Substitutions in a nanobody against SepF

The target is the archaeal cell division protein SepF.

Target sequence: MVANSPQMRRIPDEQFFDLRNWSADKAEDYGEKASMLVHTMMLSKAEQVNQITTELHDGNIILIDFTPLTSDQETLHKILAELERAVADVDGDLVGVSQKWIVITPKSVRVSRKKLAL

Starting nanobody, numbered sequentially along the chain: QVQLQESGGGLVQAGGSLRLSCAASGFTISDYHMGWYRQAPGKEREFVAWILISGWTLYADSVKGRFTISRDNAKNTVYLQMNSLKPEDTAVYYCARDDGTGGGDYEYWGQGTQVTVSS

Structure prediction before any mutation:
Amino acid sequence: MVANSPQMRRIPDEQFFDLRNWSADKAEDYGEKASMLVHTMMLSKAEQVNQITTELHDGNIILIDFTPLTSDQETLHKILAELERAVADVDGDLVGVSQKWIVITPKSVRVSRKKLAL
Amino acid sequence: QVQLQESGGGLVQAGGSLRLSCAASGFTISDYHMGWYRQAPGKEREFVAWILISGWTLYADSVKGRFTISRDNAKNTVYLQMNSLKPEDTAVYYCARDDGTGGGDYEYWGQGTQVTVSS
Repeated sequence: MVANSPQMRRIPDEQFFDLRNWSADKAEDYGEKASMLVHTMMLSKAEQVNQITTELHDGNIILIDFTPLTSDQETLHKILAELERAVADVDGDLVGVSQKWIVITPKSVRVSRKKLAL
Repeated sequence: QVQLQESGGGLVQAGGSLRLSCAASGFTISDYHMGWYRQAPGKEREFVAWILISGWTLYADSVKGRFTISRDNAKNTVYLQMNSLKPEDTAVYYCARDDGTGGGDYEYWGQGTQVTVSS
């Protein structure tokens, strides 16, 4: 008999259809095994870079909203330089999607520089 | 012996365009973060645009959508294409290279090129 932990799923944004809800209290309690996660986060402090680096080394994609730092160009520049090094260390990719978002990816994942037409 | 030489400034009417060039010598531009800054009379020097080692570009809010930074690694030259120019864009424009640490401290600066936008 295989015991399954309950999984709470959440409704995704308007571009996705999600039949499942996620439980926030058990990140490792996966009713399924994803080969890769896509994380989103808001970047406001240099201390957060270590968490981003950890997720990158775990083979995950991170979408970063750096809007909180747009008024602090020195801190933003330093953090972006650190992220560039972290991405290079894993042979990943780093691309700005807009002036407020970046995508960083692990090994074997590349972000196309060609935008698809909408 | 690191040198940065800006060119392409001048007088232009509002709504016009200019392309600035920054010829670099003594280093390879793709190994460093490169940037454009500007300083208007009586004001502090301000960030305009960056091109990071990865090729990613960022812009100050005041120029976003109008200015484009680029580089030509074969010519070891950084460019700033300036469109839809406004009188408030009047300034001396400086090309800059970071200090090699990537930490956002720009160590080498060109002499600057004057851009004057008349109404």

All structures and outcomes here are computed predictions, not measurements, and real binding may differ.

1. Problem: Can I order W56V/G100I/G102P without worrying about losing binding? Solution: No, binding is predicted to drop. The binder's Trp56, in CDR2, rests against a hydrophobic target patch formed by Phe66, Leu80, Leu94, Gly96 and Ile102. Valine may cover it less well, but the variant cannot be placed reliably and the CDR3 substitutions could also be responsible. The starting design remains the running best.

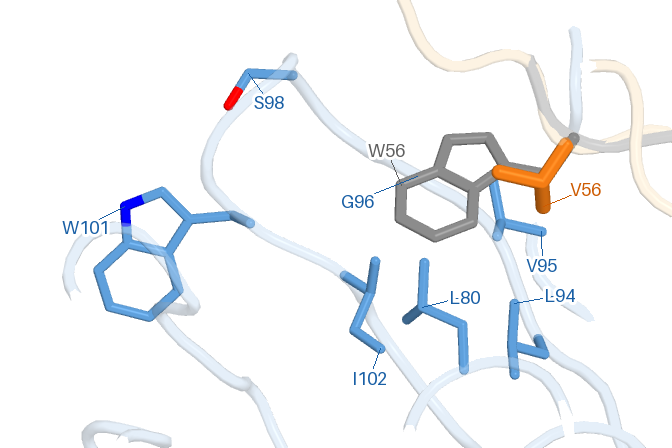
W56V overlaid on the earlier pose near target Leu80, Leu94 and Ile102, with the old side chain gray, the new one orange and target residues blue. Each close-up shows one of several predicted models, with close polar atoms joined by dashes; only those that persist from model to model count as bonds in the text.

2. Problem: Assume S54Y/G102W is introduced. Is binding predicted to drop? Solution: Yes, it is predicted to drop. The binder's Ser54 hydrogen-bonds to target Glu84, while its Gly102 grazes target Ala81 and Arg85. Aromatic rings may crowd these spots, though no dependable complex emerges to confirm it.

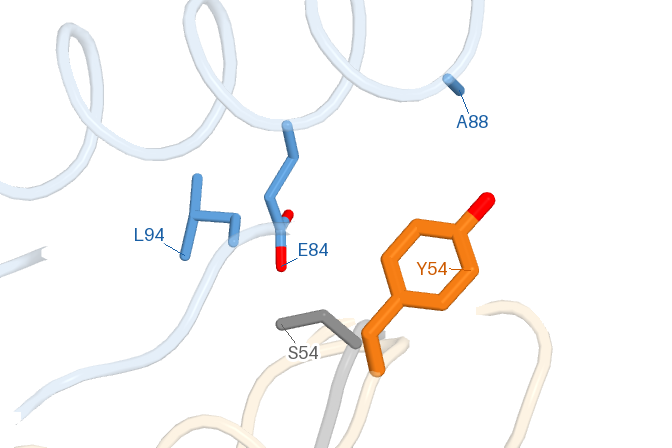
S54Y overlaid on the earlier pose near target Glu84, Ala88 and Leu94.

3. Problem: How would binding shift if the binder took on H33G/L52F/L58D/Y106V? Solution: It is expected to weaken. The binder's His33 and Tyr106 contact target His77, and its Leu52 and Leu58 meet target Leu80. The variant's placement is uncertain, but trimming the first pair and putting a charge beside the target's leucine are plausible costs.

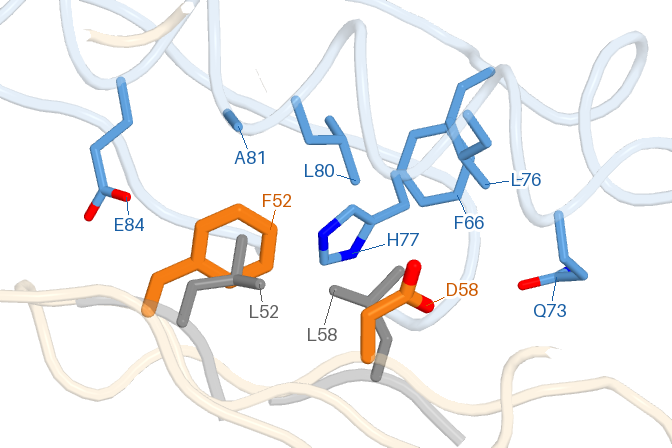
L52F/L58D with target His77, Leu80 and Glu84.

4. Problem: True or false: H33S/I53R/W56V strengthens binding. Solution: True, predicted binding improves greatly, and this becomes the running best. Where the binder's Ile53 only brushes target Glu84, Arg53 forms a salt bridge. That charge pairing may outweigh several losses: binder Ser33 scarcely reaches target His77, binder Val56 keeps only Leu80 of the target's hydrophobic patch, and binder Leu58 leaves that leucine. No substitution is tested alone, so the credit is uncertain.

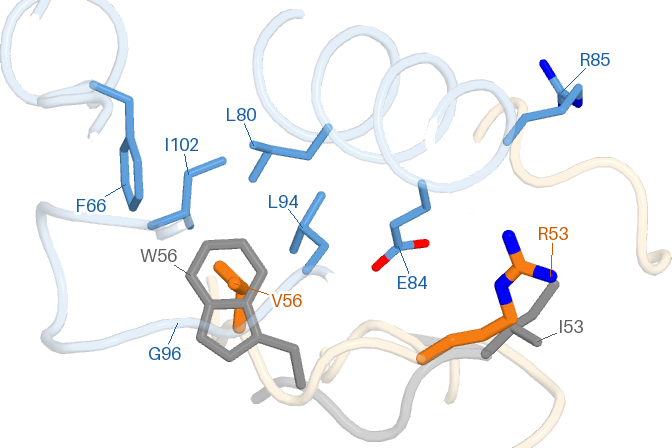
W56V/I53R with target Leu80, Glu84 and Leu94.

5. Problem: Can I order D98V/D105T/E107R without risking binding? Solution: No, predicted binding falls sharply. None of these acidic CDR3 residues steadily touches the target, and the variant has no trustworthy placement, so contacts do not explain the loss.

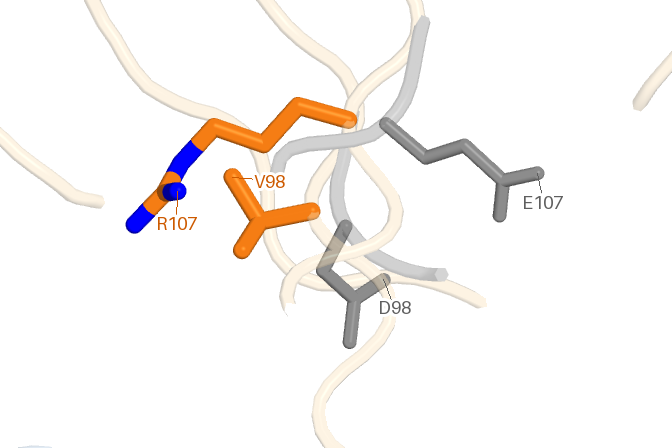
E107R/D98V overlaid on the earlier pose, with no target residue close enough to draw.

6. Problem: Assume W50N/L52R/V56W/G104S is introduced. Is binding predicted to drop? Solution: Yes, a steep drop is predicted. The binder's Trp50 and Leu52 lie along the target helix running from Gln73 to Glu84. Polar replacements probably spoil that packing despite the return of binder Trp56, although the new arrangement is unresolved.

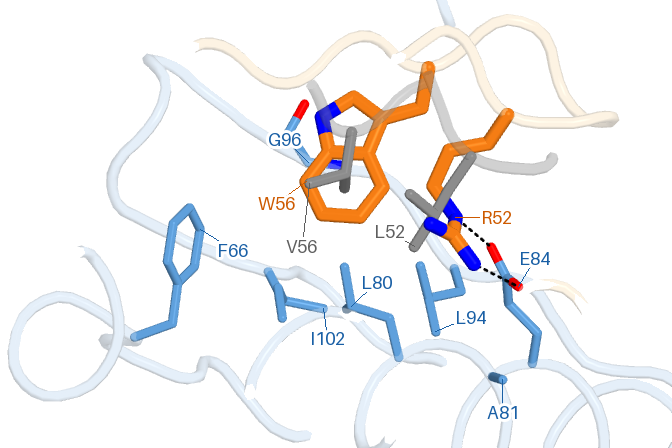
V56W/L52R with target Phe66, Leu80 and Glu84.

7. Problem: How would binding shift with G100I/G102P/Y106K/E107R? Solution: It is predicted to strengthen, and all four substitutions carry forward. Unlike the glycine it replaces, binder Ile100 nestles against target His77, Lys78 and Ala81, and its backbone hydrogen-bonds to target Arg85. Binder Pro102 leans on that arginine and may stiffen the loop. The bond from binder Tyr106 to target His77 is lost, but binder Ser33 gains one, and neither Lys106 nor Arg107 steadily contacts the target. G100I/G102P also appears in step 1, so its value may depend on the accompanying residues.

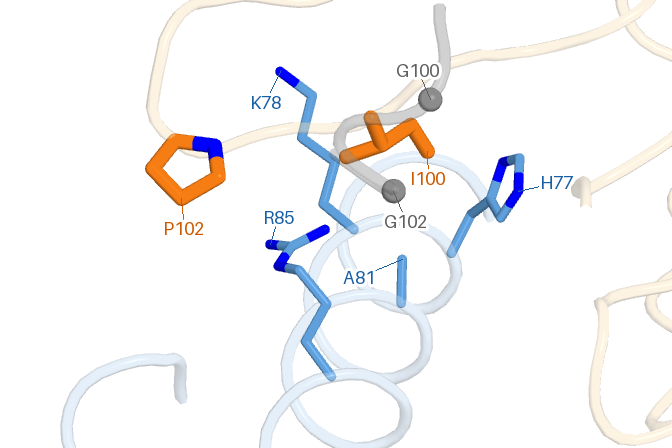
G100I/G102P near target His77, Lys78, Ala81 and Arg85, with the old binder overlaid on the new pose.

8. Problem: True or false: W50H/S54F/I100Y/P102D strengthens binding. Solution: False; modelled binding gets weaker. Binder Phe54 reaches target Val87, Ala88 and Leu94 but lacks serine's side-chain bond to target Glu84. The binder's Tyr100 and Asp102 both let go of target Arg85, and its His50 covers less helix than tryptophan. The added hydrophobic contact apparently fails to compensate.

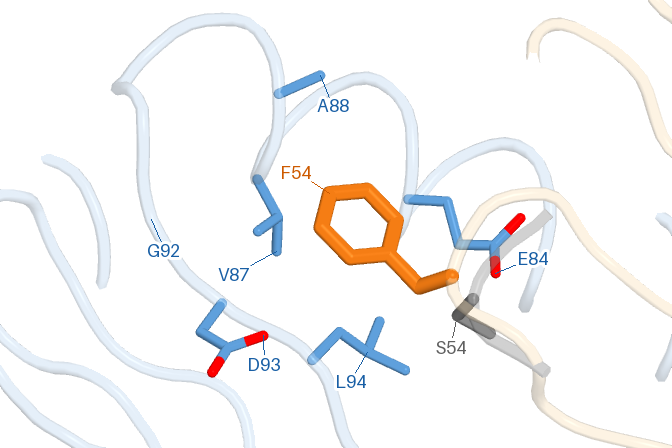
S54F with target Glu84, Val87, Ala88 and Leu94.

9. Problem: Can I order S33R/L58I/T101R and expect to keep binding? Solution: No, a large loss is predicted. Binder Ser33 hydrogen-bonds to target His77, and binder Leu58 sits against target Leu76, His77 and Leu80. Arginine may be too long for the serine's place, but no reliable complex is available to check.

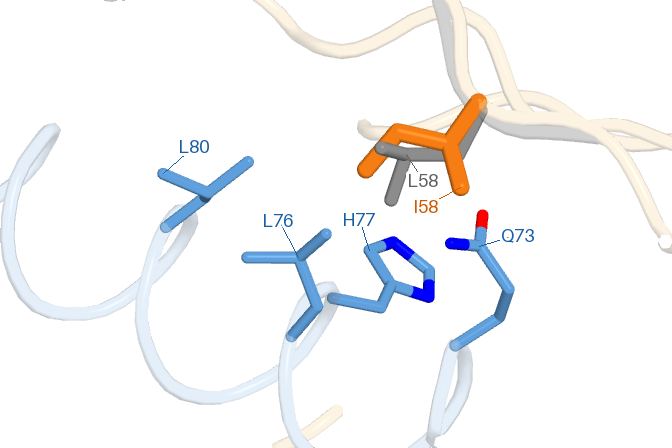
L58I overlaid on the earlier pose near target Leu76, His77 and Leu80.

10. Problem: Suppose L52H/S54L/D98T is introduced. Is binding predicted to drop? Solution: Yes, it is predicted to drop heavily. Leucine lacks the hydroxyl that binder Ser54 offers target Glu84, and histidine is more polar than binder Leu52, which lies against target Leu80. Either could explain why the variant finds no convincing fit.

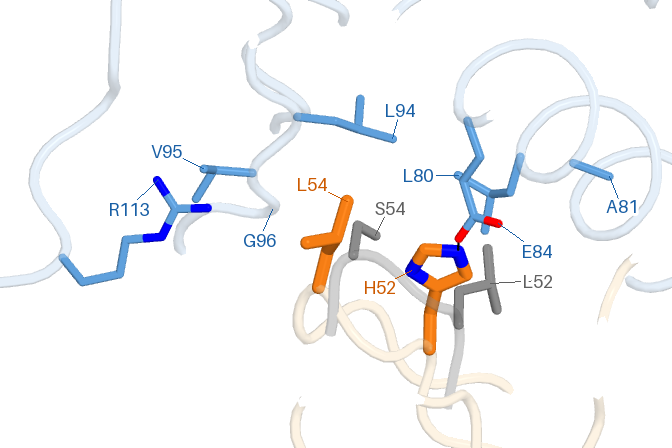
S54L/L52H with target Leu80, Glu84 and Leu94.

11. Problem: How would binding shift if the binder took on S33W/R53V/L58N/P102Q? Solution: It is expected to weaken greatly. These substitutions remove the side chains that hydrogen-bond to target His77, pair with its Glu84, and rest against its Leu80 and Arg85. With the variant's position unclear, no single loss can be blamed.

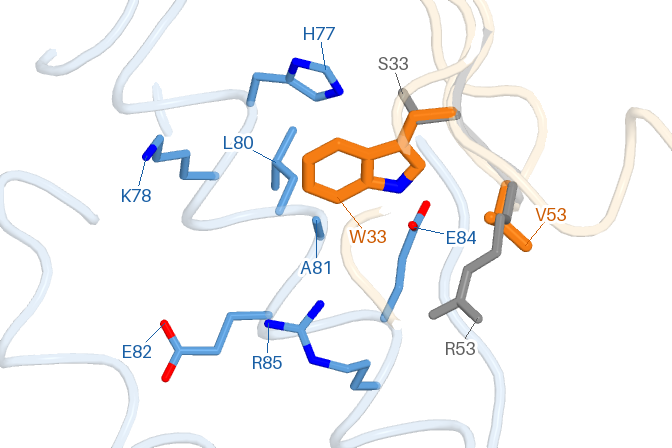
S33W/R53V overlaid on the earlier pose near target His77, Ala81 and Glu84.

12. Problem: True or false: S33N/T57S/P102D strengthens binding. Solution: False; computed binding is much weaker. The binder's Ser33, Thr57 and Pro102 engage target His77, Gln99 and Arg85, respectively. The variant cannot be positioned with confidence, but asparagine's extra length or a looser CDR3 might disturb the fit.

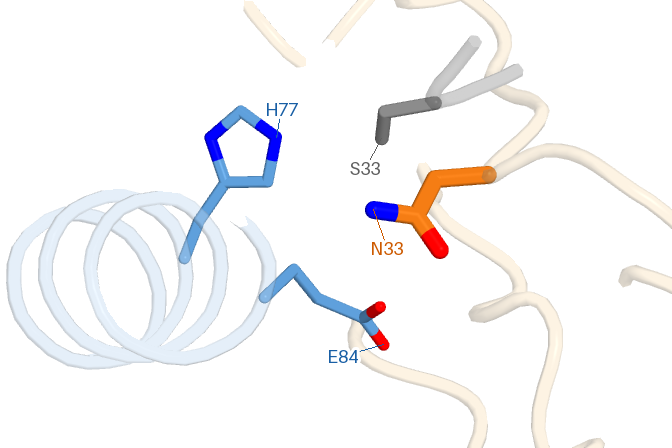
S33N with target His77 and Glu84.

13. Problem: Can I order S33T/L58G/D98A/G104T without worrying about binding? Solution: No, predicted binding drops a long way. The binder's Thr33 and Ala98 only skim target His77, giving up a hydrogen bond and packing, and its Gly58 loses leucine's contacts with the helix. Binder Trp50 gains a bond to target Gln73, but the weaker hold on the target's histidine may matter more.

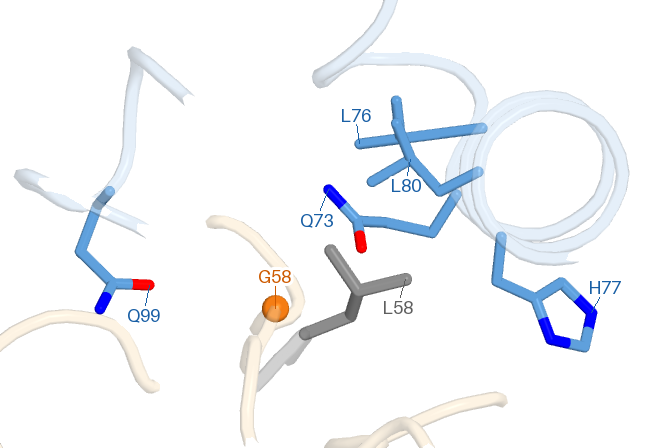
L58G with target Gln73, Leu76, His77, Leu80 and Gln99.

14. Problem: Assume L58G/D98N is introduced. Is binding predicted to drop? Solution: No, it is predicted to rise, giving a new running best. Binder Asn98 keeps aspartate's contact with target His77. Binder Gly58 sheds leucine's packing, perhaps making room for neighboring Trp50, which now hydrogen-bonds to target Gln73 and meets target Leu76. Since step 13 also contains L58G, its loss probably involves the other substitutions.

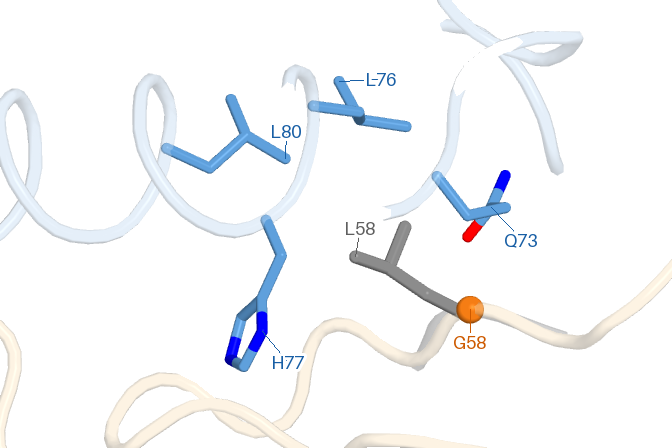
L58G with target Gln73, Leu76, His77 and Leu80.

15. Problem: How would binding shift with G58A/Y59I/I100M/P102G? Solution: It is predicted to weaken severely. Binder position 59 loses its backbone bond to target Gln73, and the binder's Met100 and Gly102 no longer hold target Arg85. A new salt bridge from binder Arg107 to target Glu74 seems too little in return.

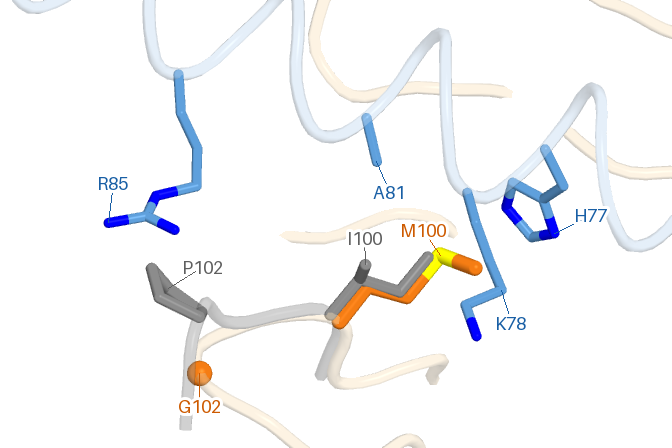
I100M/P102G with target His77, Lys78, Ala81 and Arg85.

16. Problem: True or false: S33Y/V56I/I100T/D105S strengthens binding. Solution: False; predicted binding is far weaker. Serine cannot reproduce the salt bridge from binder Asp105 to target Lys78, threonine offers less hydrophobic surface than binder Ile100, and tyrosine may crowd target His77. These reasons are tentative, as no credible complex emerges.

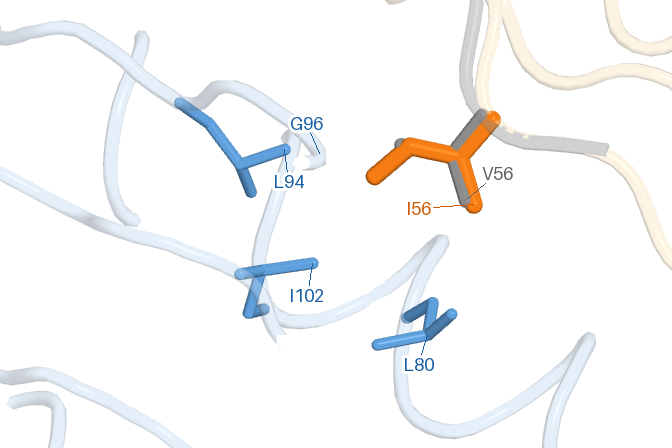
V56I with target Leu80, Leu94, Gly96 and Ile102.

17. Problem: Can I order L52Y/R53K/N98E/I100Q without losing binding? Solution: No, a large drop is expected. The binder shifts, gaining contacts with target Phe66, Val95 and Gly96. Its Tyr52 and Glu98 hydrogen-bond to target His77, but its Ser33 no longer does, and the bonds from binder positions 50 and 100 to target Gln73 and Arg85 disappear. The original seating on the helix appears more valuable than the new contacts.

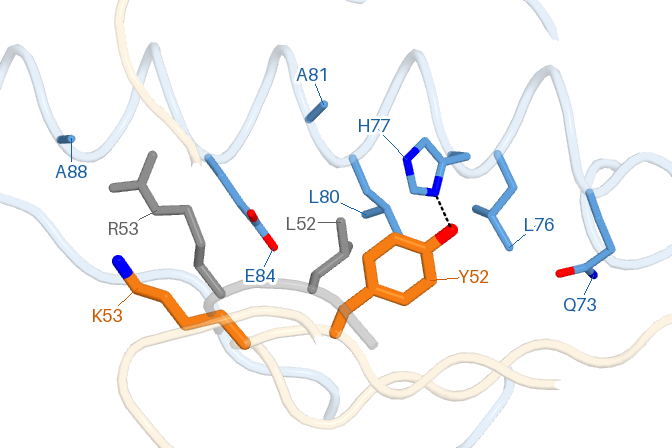
L52Y/R53K with target His77, Leu80 and Glu84.

The overall best is the design from step 14. It carries H33S/I53R/W56V/L58G/D98N/G100I/G102P/Y106K/E107R and is predicted to bind far better than the start.

Final sequence: QVQLQESGGGLVQAGGSLRLSCAASGFTISDYSMGWYRQAPGKEREFVAWILRSGVTGYADSVKGRFTISRDNAKNTVYLQMNSLKPEDTAVYYCARNDITPGGDKRYWGQGTQVTVSS

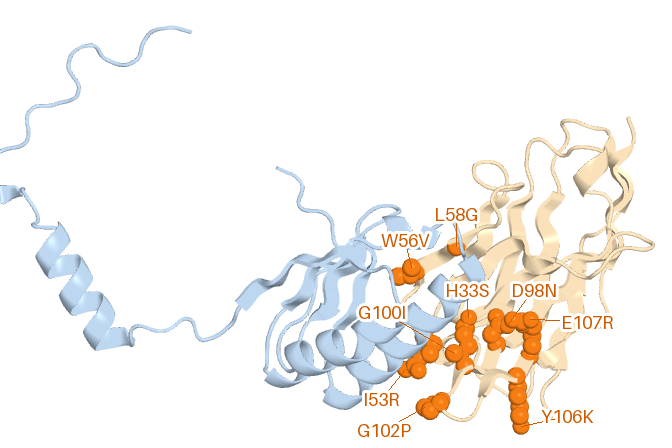
The final complex, with the target pale blue, the binder pale orange and side chains that differ from the start as orange spheres.

The predictions favor a binder that follows the target helix from Gln73 to Arg85. Hydrophobic packing comes from the binder's aromatic Trp50 and aliphatic Leu52 and Ile100, which surround target His77 together with the binder's small, polar Ser33 and Asn98. Target Glu84 is suited by a small hydroxyl at binder position 54 and perhaps arginine at 53, though that salt bridge is absent from the final model. Target Arg85 is held by the binder's Ile100 backbone and Pro102, target Lys78 by its acidic Asp105, and target Gln73 by its Phe47, Trp50 and Tyr59 backbone. Binder positions 56 and 58 can be small.

The predictions disfavor bulk at binder positions 33 and 54, replacing its Trp50 or Leu52, and trading the hold on target Arg85 for contacts elsewhere. Because every step combines substitutions, these preferences for individual positions remain inferences.